# Mutations at an antibody interface with a helix-turn-helix protein

The surface covered by the starting antibody Fv took in the extended N-terminal segment of a helix-turn-helix protein, a nearby loop and a helical face toward the C-terminus. Much of it was hydrophobic, with polar side chains interspersed.

Target sequence: MPDVNLPAYPLLEQILKLKGFSLQPMYSNREVAEIFGVSIRAIQDRIKRGGLTPRNLPGRARFLPLDLEQFLANSLKTIR

Starting binder: VH: EVQLVQSGAEVKKPGASVKVSCKASGYTFTYDEMHWVRQAPGQGLEWMGRINAYSGDTNYAQKFQGRVTMTRDTSISTAYMELSRLRSDDTAVYYCARGWTGYWGQGTLVTVSS VL: QSVLTQPPSVSEAPRQRVTISCSGSSSSKLINKLHWYQQLPGKAPKLLIYYAILRPAGVSDRFSGSKSGTSASLAISGLQSEDEADYYCAAIDFNRLRVVFGGGTKLTVL

Folding the sequences together gives this model.
């Protein structure tokens, strides 16, 4: 039975847990592609279409966990 | 097991400051958010602000801008909320909440009376 | 930012079903990131529903969430006396980095 508490990024943490990844404070395009199981070009396409909005972060980091969580939450479909 | 344990109740006079602590355990503190919400007696929930535990970045509700300061000490997994220039309508239970208000501490009653 | 409007109170008989609405003044994406909380007297709020429709483990399936347009609803079926509480919605605004609470709804089980 999964833990009953709700962290800041519950959808992201579900994916990370299934893939055996640890939560990180920041993510590159490449890391996001790996987490979501898609190509880097698919991530770049999401950026161009406005589904993901990159940040000015150190190094190659472009996303915070909240950015990924928002993307996942916006992808939830209404039942009906 | 995730726990958020807040400091004890406080009684303050108008014009004073109060600093409430919230000690986190059972998760990686620096990977998460800490939010602060208060509730005056018989009233609803009022969001005060947040701190990102990793970066220390803060955002405050406009009502509290200039009077509230949120900090954290990552070495002891503890978040703090300080409210200054207290007045009687600041009497409330103050909650810390992990993440985007997904899990809540027990609350800290702050009473401001002359 | 939008105000979230809830009815001040609702009541219904035991074993019946009640819904509590939460409406925003702006449309769309905020309702996708809306949570529901139960607050029993003297207790901290407890999460019931997140992202409008998802139920955390450990929350009874008598509680369900739905959304349509700019509105979300919490439904409670099989009402019990222990369901008497205040219920809040909250919208999570990741873009503005803030949370907006509804005014709360007092549920009375008659």
């Amino acid at each position: 039975m999964p833990d009953v508490n709700l962290p800041a990024y519950p959808l992201l943490e579900q994916i990370l847990k299934l893939k055996g990844f640890s939560l990180q404070p920041m993510y590159s395009n490449r890391e996001v592609a790996e987490i979501f199981g898609v190509s880097i070009r698919a991530i770049q396409d999401r950026i161009k279409r406005g589904g993901l909005t990159p940040r000015n972060l150190p190094g190659r980091a472009r996303f915070l966990p909240l950015d990924l969580e928002q993307f996942l939450a916006n992808s939830l479909k209404t039942i009906r | 097991e995730v726990q958020l344990v807040q400091s004890g109740a406080e009684v303050k006079k108008p014009g004073a400051s109060v600093k409430v602590s919230c000690k986190a355990s059972g998760y990686t503190f620096t990977y998460d958010e800490m939010h602060w919400v208060r509730q005056a007696p018989g009233q609803g929930l009022e969001w005060m602000g947040r701190i990102n535990a990793y970066s220390g970045d803060t955002n405050y509700a406009q009502k509290f801008q200039g009077r509230v300061t949120m900090t954290r000490d990552t070495s002891i997994s503890t978040a703090y909320m300080e409210l200054s220039r207290l007045r009687s309508d600041d009497t409330a239970v103050y909650y810390c909440a992990r993440g985007w208000t997904g899990y809540w501490g027990q609350g800290t009653l702050v009473t401001v009376s002359s | 930012q939008s105000v979230l409007t809830q009815p001040p109170s609702v009541s219904e008989a035991p074993r019946q079903r009640v819904t509590i609405s939460c409406s925003g003044s702006s449309s769309s994406k905020l309702i996708n990131k809306l949570h529901w909380y139960q607050q029993l007297p003297g207790k901290a709020p407890k999460l019931l529903i997140y992202y409008a429709i998802l139920r955390p483990a450990g929350v009874s399936d008598r509680f369900s969430g739905s959304k349509s347009g700019t509105s979300a609803s919490l439904a409670i079926s099989g009402l019990q006396s222990e369901d008497e509480a205040d219920y809040y919605c909250a919208a999570i605004d990741f873009n503005r980095l803030r949370v907006v609470f509804g005014g709360g709804t007092k549920l009375t089980v008659l």

HC and LC denote the binder's heavy and light chains, each numbered sequentially; residues without either label belong to the target. All structures and outcomes were computed, and no affinity was measured. Each design was compared with the parent, the best design up to that point.

## 1. HC D to L at position 32

HC D32, in CDR-H1, hydrogen-bonded to the backbone of A8 and lay near the like-charged E13. The leucine variant's predicted binding was far weaker than the parent's. No reliable pose emerged; leucine may have been too bulky or hydrophobic beside the target backbone.

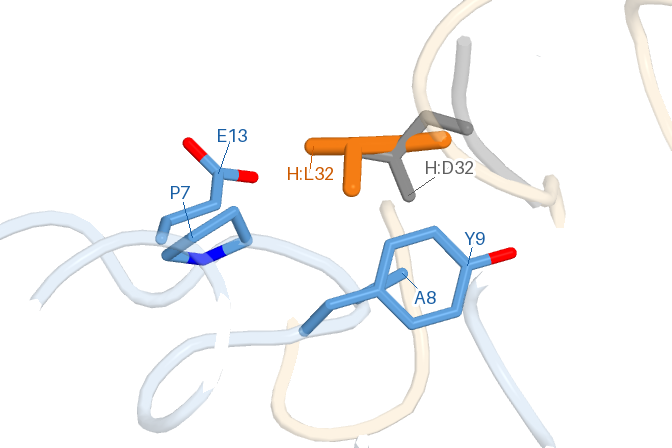
HC D to L at position 32, overlaid on the parent's pose near A8 and E13, with the old side chain gray, the new one orange and target residues blue. These views use one predicted model apiece and draw its polar contacts as dashes; the text goes by what most predictions agree on, which may be fewer bonds.

## 2. LC Y to R at position 50

The framework residue LC Y50 rested against L6 and P10. Swapping in arginine left a far weaker predicted binder. The complex could not be modelled confidently, and a charge probably suited this nonpolar patch poorly.

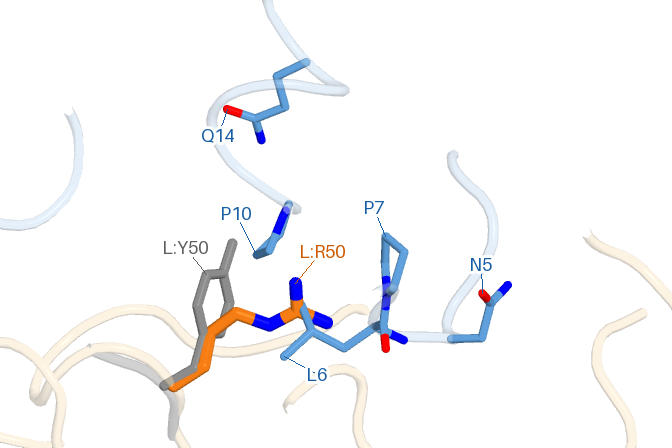
LC Y to R at position 50, overlaid on the parent's pose near L6 and P10.

## 3. LC Y to D at position 50

Aspartate replaced the same tyrosine over L6 and P10. Predicted binding worsened sharply, again without a dependable pose. The failure of both charges suggested a need for a nonpolar surface here.

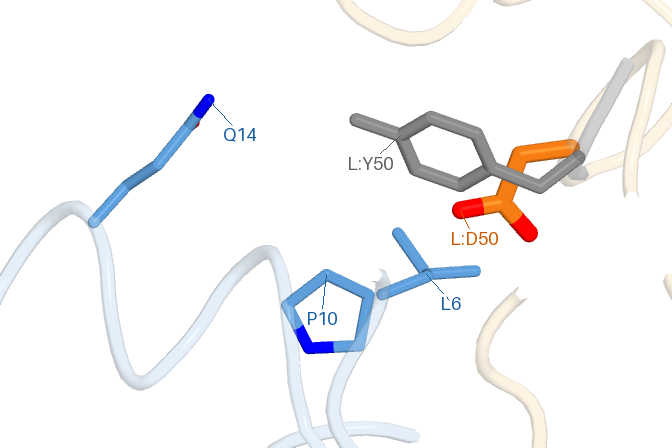
LC Y to D at position 50, overlaid on the parent's pose beside L6 and P10.

## 4. LC Y to F at position 50

This mutation removed only the hydroxyl from the ring contacting L6 and P10. According to the prediction, the binder held the target about as well as before. Phenylalanine preserved both contacts, implying that the ring mattered more than the hydroxyl. The parent was retained.

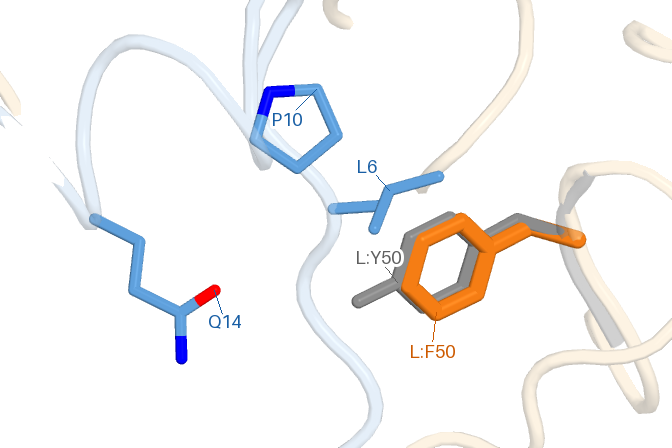
LC Y to F at position 50, with L6 and P10.

## 5. HC Y to L at position 31

HC Y31, in CDR-H1, lay against L23. Leucine pushed predicted binding upward, and this design became the parent. HC L31 still met L23, while the LC N95 backbone gained a hydrogen bond to Q70 and LC F94 lost touch with L66. An aliphatic side chain may have fitted L23 better, though the contacts did not establish this.

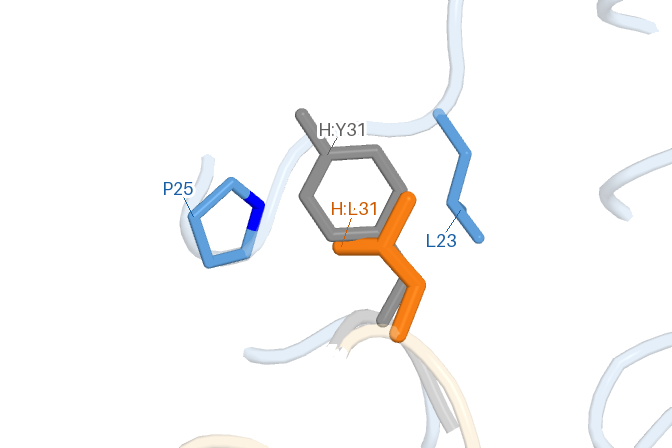
HC Y to L at position 31, with L23 and P25.

## 6. HC Y to M at position 54 and LC P to S at position 56

HC Y54 in CDR-H2 contacted P25, and LC P56 in CDR-L2 contacted V4. The double variant's predicted binding fell far below the parent's, and its pose was uncertain. Losing either the aromatic contact with proline or the nonpolar contact with valine could have been responsible.

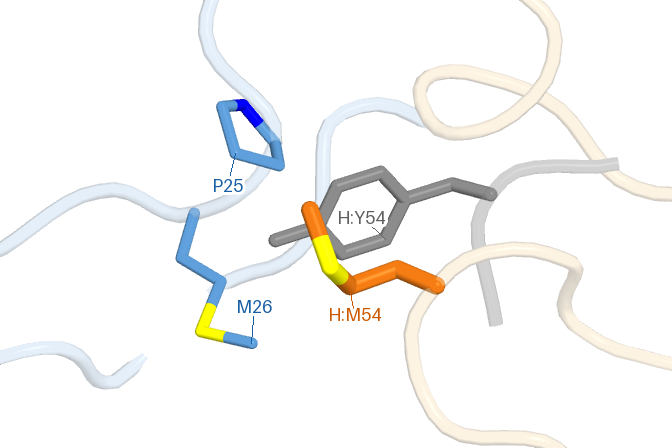
HC Y to M at position 54, with P25 and M26.

## 7. HC N to D at position 52

HC N52, in CDR-H2, only grazed Y9. Introducing aspartate left an about equally good predicted binder, so the parent stood. HC D52 formed a salt bridge with R55, but the pose shifted: HC L31 left L23, and HC D32 lost its hydrogen bond to A8. Gains and losses may have cancelled.

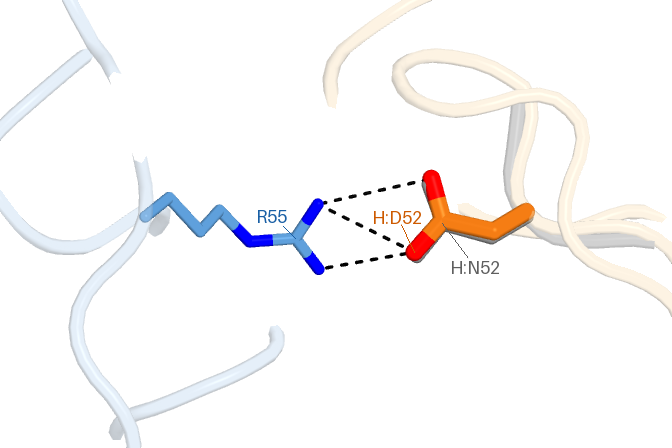
HC N to D at position 52 near R55, with the old binder overlaid on the new pose.

## 8. LC K to Y at position 33 and LC F to G at position 94

LC K33 in CDR-L1 touched A73 and hydrogen-bonded to N74, while LC F94 in CDR-L3 lay against Q70. Predicted binding improved, and both mutations were carried forward.

LC Y33 spread across Q70, A73 and N74, and the LC G94 backbone hydrogen-bonded to R55. Elsewhere, HC W100 gained contact with Y9, and HC D32 lost its bond to A8. The ring plausibly covered the helix better while glycine let its loop approach R55, but this design could not separate their contributions.

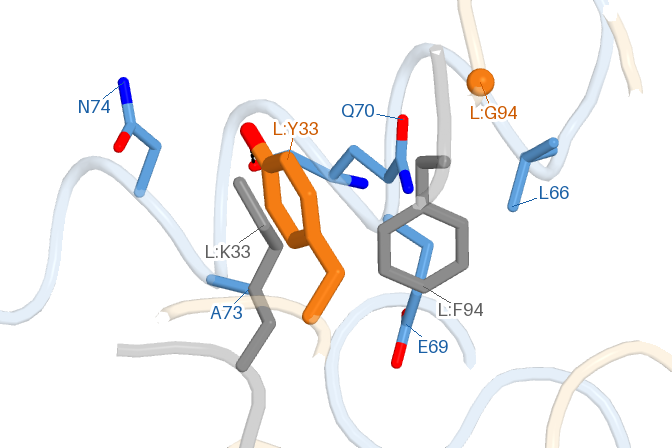
LC K to Y at position 33 and LC F to G at position 94, with L66, Q70, A73 and N74.

## 9. HC G to L at position 102

HC G102, in CDR-H3, had no persistent target contact. According to the prediction, leucine made the binder better at holding the target, and this design became the parent. Leucine made no lasting contact either, but HC Y103 reached V4, LC L48 met M1, and LC K46 hydrogen-bonded to the M1 backbone. The benefit was probably indirect, perhaps through a steadier loop beside the target's N-terminus.

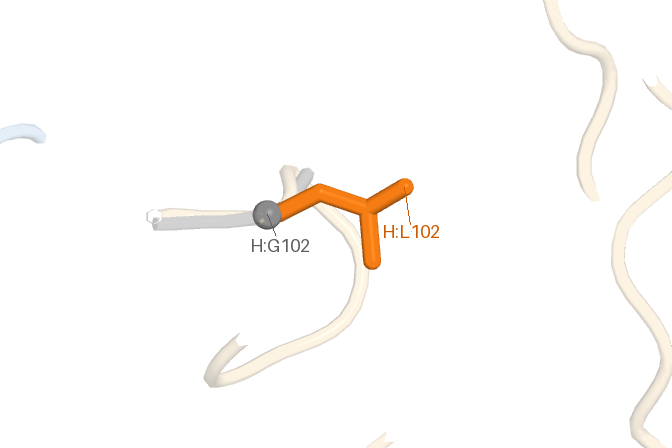
HC G to L at position 102, with no target residue close enough to be drawn.

## 10. HC Y to S at position 103 and LC G to R at position 94

HC Y103 lay against V4 and N5, and LC G94 bonded to R55 through its backbone. Together, the mutations pushed predicted binding downward. Serine lost the tyrosine's contacts, and LC K46 and LC L48 released M1. Arginine kept the backbone bond and formed a salt bridge with D67, but sat near the positive R55. Either mutation could have caused the decline.

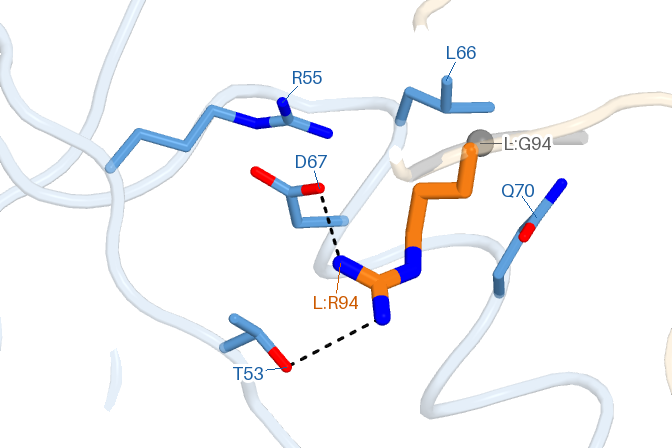
LC G to R at position 94, with R55, L66, D67 and Q70.

## 11. LC N to K at position 32 and LC I to E at position 53

LC N32 in CDR-L1 hydrogen-bonded to N74, whereas LC I53 in CDR-L2 had no regular target contact. The variant's predicted binding was on par with that of the parent, which was kept. Lysine maintained the bond to N74 and glutamate stayed clear of the target, which probably explained the tolerance.

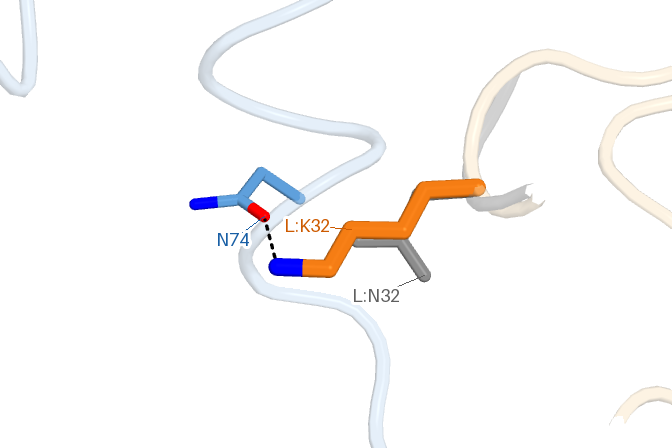
LC N to K at position 32, with N74.

## 12. HC D to S at position 32

In this parent, HC D32 merely brushed A8 and Y9. Swapping in serine left a comparable predicted binder, and the mutation was not adopted. Serine made only slight contact with A8. A small polar residue apparently sufficed, although leucine had been tested in a different parent.

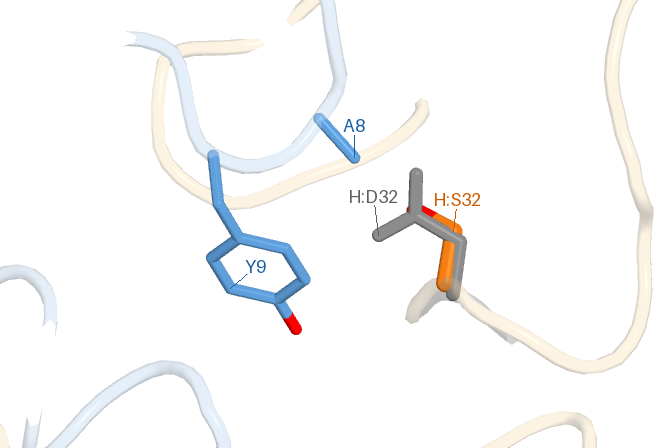
HC D to S at position 32, with A8 and Y9.

## 13. LC I to S at position 92

LC I92, in CDR-L3, contacted L66 and hydrogen-bonded to Q70 through its backbone. Predicted binding worsened greatly with serine. Both interactions disappeared, as did contacts of HC W100 with Y9 and LC L97 with L64. Isoleucine's hydrophobic bulk probably anchored the loop against L66.

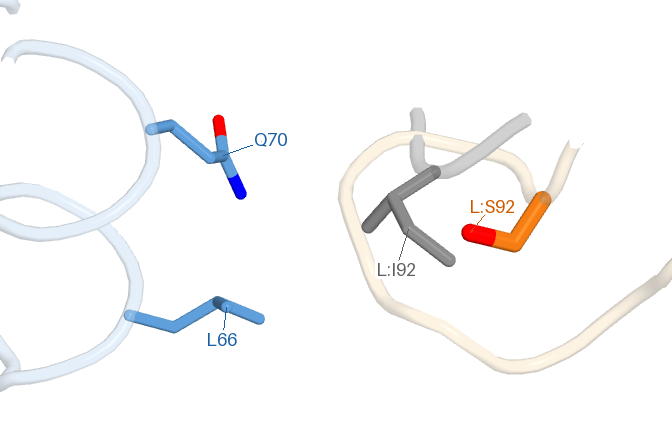
LC I to S at position 92, with L66 and Q70.

## 14. LC Y to F at position 33

LC Y33 covered Q70, A73 and N74. According to the prediction, phenylalanine made the binder no better or worse, so tyrosine stayed. The new ring contacted L66, E69, Q70 and A73, while LC I92 lost its bond to Q70. The hydroxyl appeared dispensable.

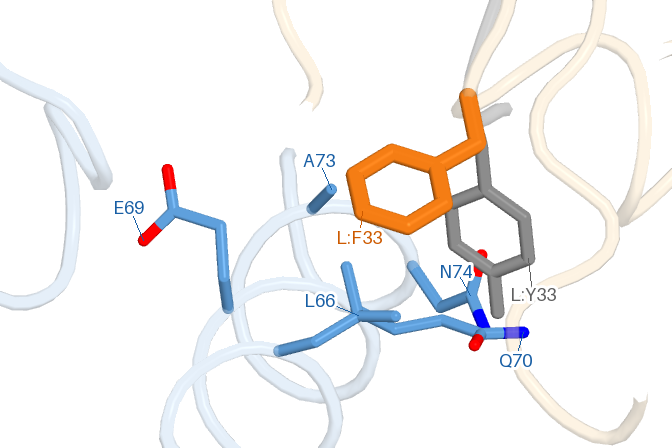
LC Y to F at position 33, with L66, E69, Q70, A73 and N74.

## 15. LC G to F at position 94

This mutation restored the original phenylalanine where glycine had offered only a backbone bond to R55. It pushed predicted binding downward. The bond survived and the ring reached L66 and Q70, but LC I92 lost its bond to Q70. That loss had been tolerated in design 14, so crowding or reduced loop flexibility may have mattered more.

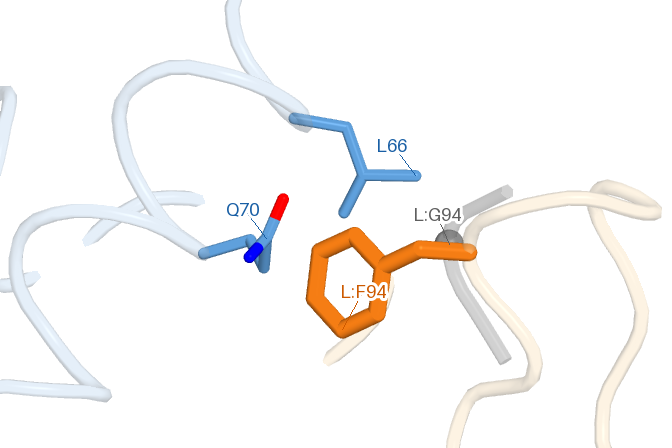
LC G to F at position 94, with L66 and Q70.

## 16. LC G to Y at position 94

Tyrosine replaced the same glycine beside R55. This variant's predicted binding was weaker than the parent's. It contacted L66 and Q70 and hydrogen-bonded to D67, but the R55 bond was lost, and LC I92 released L66 and Q70. As with phenylalanine, and possibly arginine, a large side chain seemed to disturb the loop's fit.

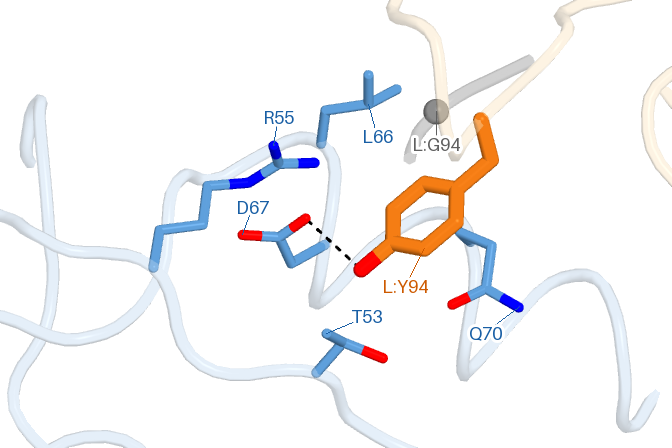
LC G to Y at position 94, with R55, L66, D67 and Q70.

## What the predictions favored

Design 9 was the best overall, with a confidently modelled interface and far better predicted binding than the start. It carried HC L31, HC L102, LC Y33 and LC G94.

Final binder: VH: EVQLVQSGAEVKKPGASVKVSCKASGYTFTLDEMHWVRQAPGQGLEWMGRINAYSGDTNYAQKFQGRVTMTRDTSISTAYMELSRLRSDDTAVYYCARGWTLYWGQGTLVTVSS VL: QSVLTQPPSVSEAPRQRVTISCSGSSSSKLINYLHWYQQLPGKAPKLLIYYAILRPAGVSDRFSGSKSGTSASLAISGLQSEDEADYYCAAIDGNRLRVVFGGGTKLTVL

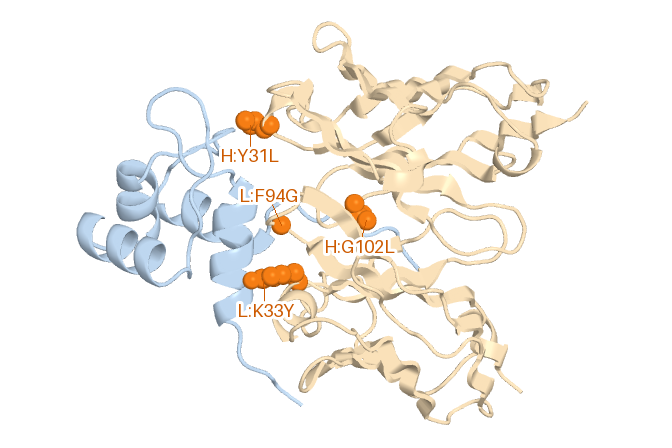
The final complex, with the target pale blue, the binder pale orange and side chains differing from the start shown as orange spheres.

The predictions favored an aromatic ring at LC 50 over L6 and P10, and hydrophobic bulk at LC 92 against L66. Either tyrosine or phenylalanine served at LC 33 along Q70 and A73. Glycine was preferred at LC 94 beside R55, as were leucines at HC 31 against L23 and, indirectly, at HC 102. HC Y54, HC Y103 and LC P56 appeared worth preserving, though each was mutated only in a pair.

The substitutions to avoid were charges at LC 50, serine at LC 92, large side chains at LC 94 and leucine at HC 32, where small polar residues were accepted. Neither design that introduced a salt bridge at a mutated position improved predicted binding; the target appeared to favor well-fitted nonpolar contacts.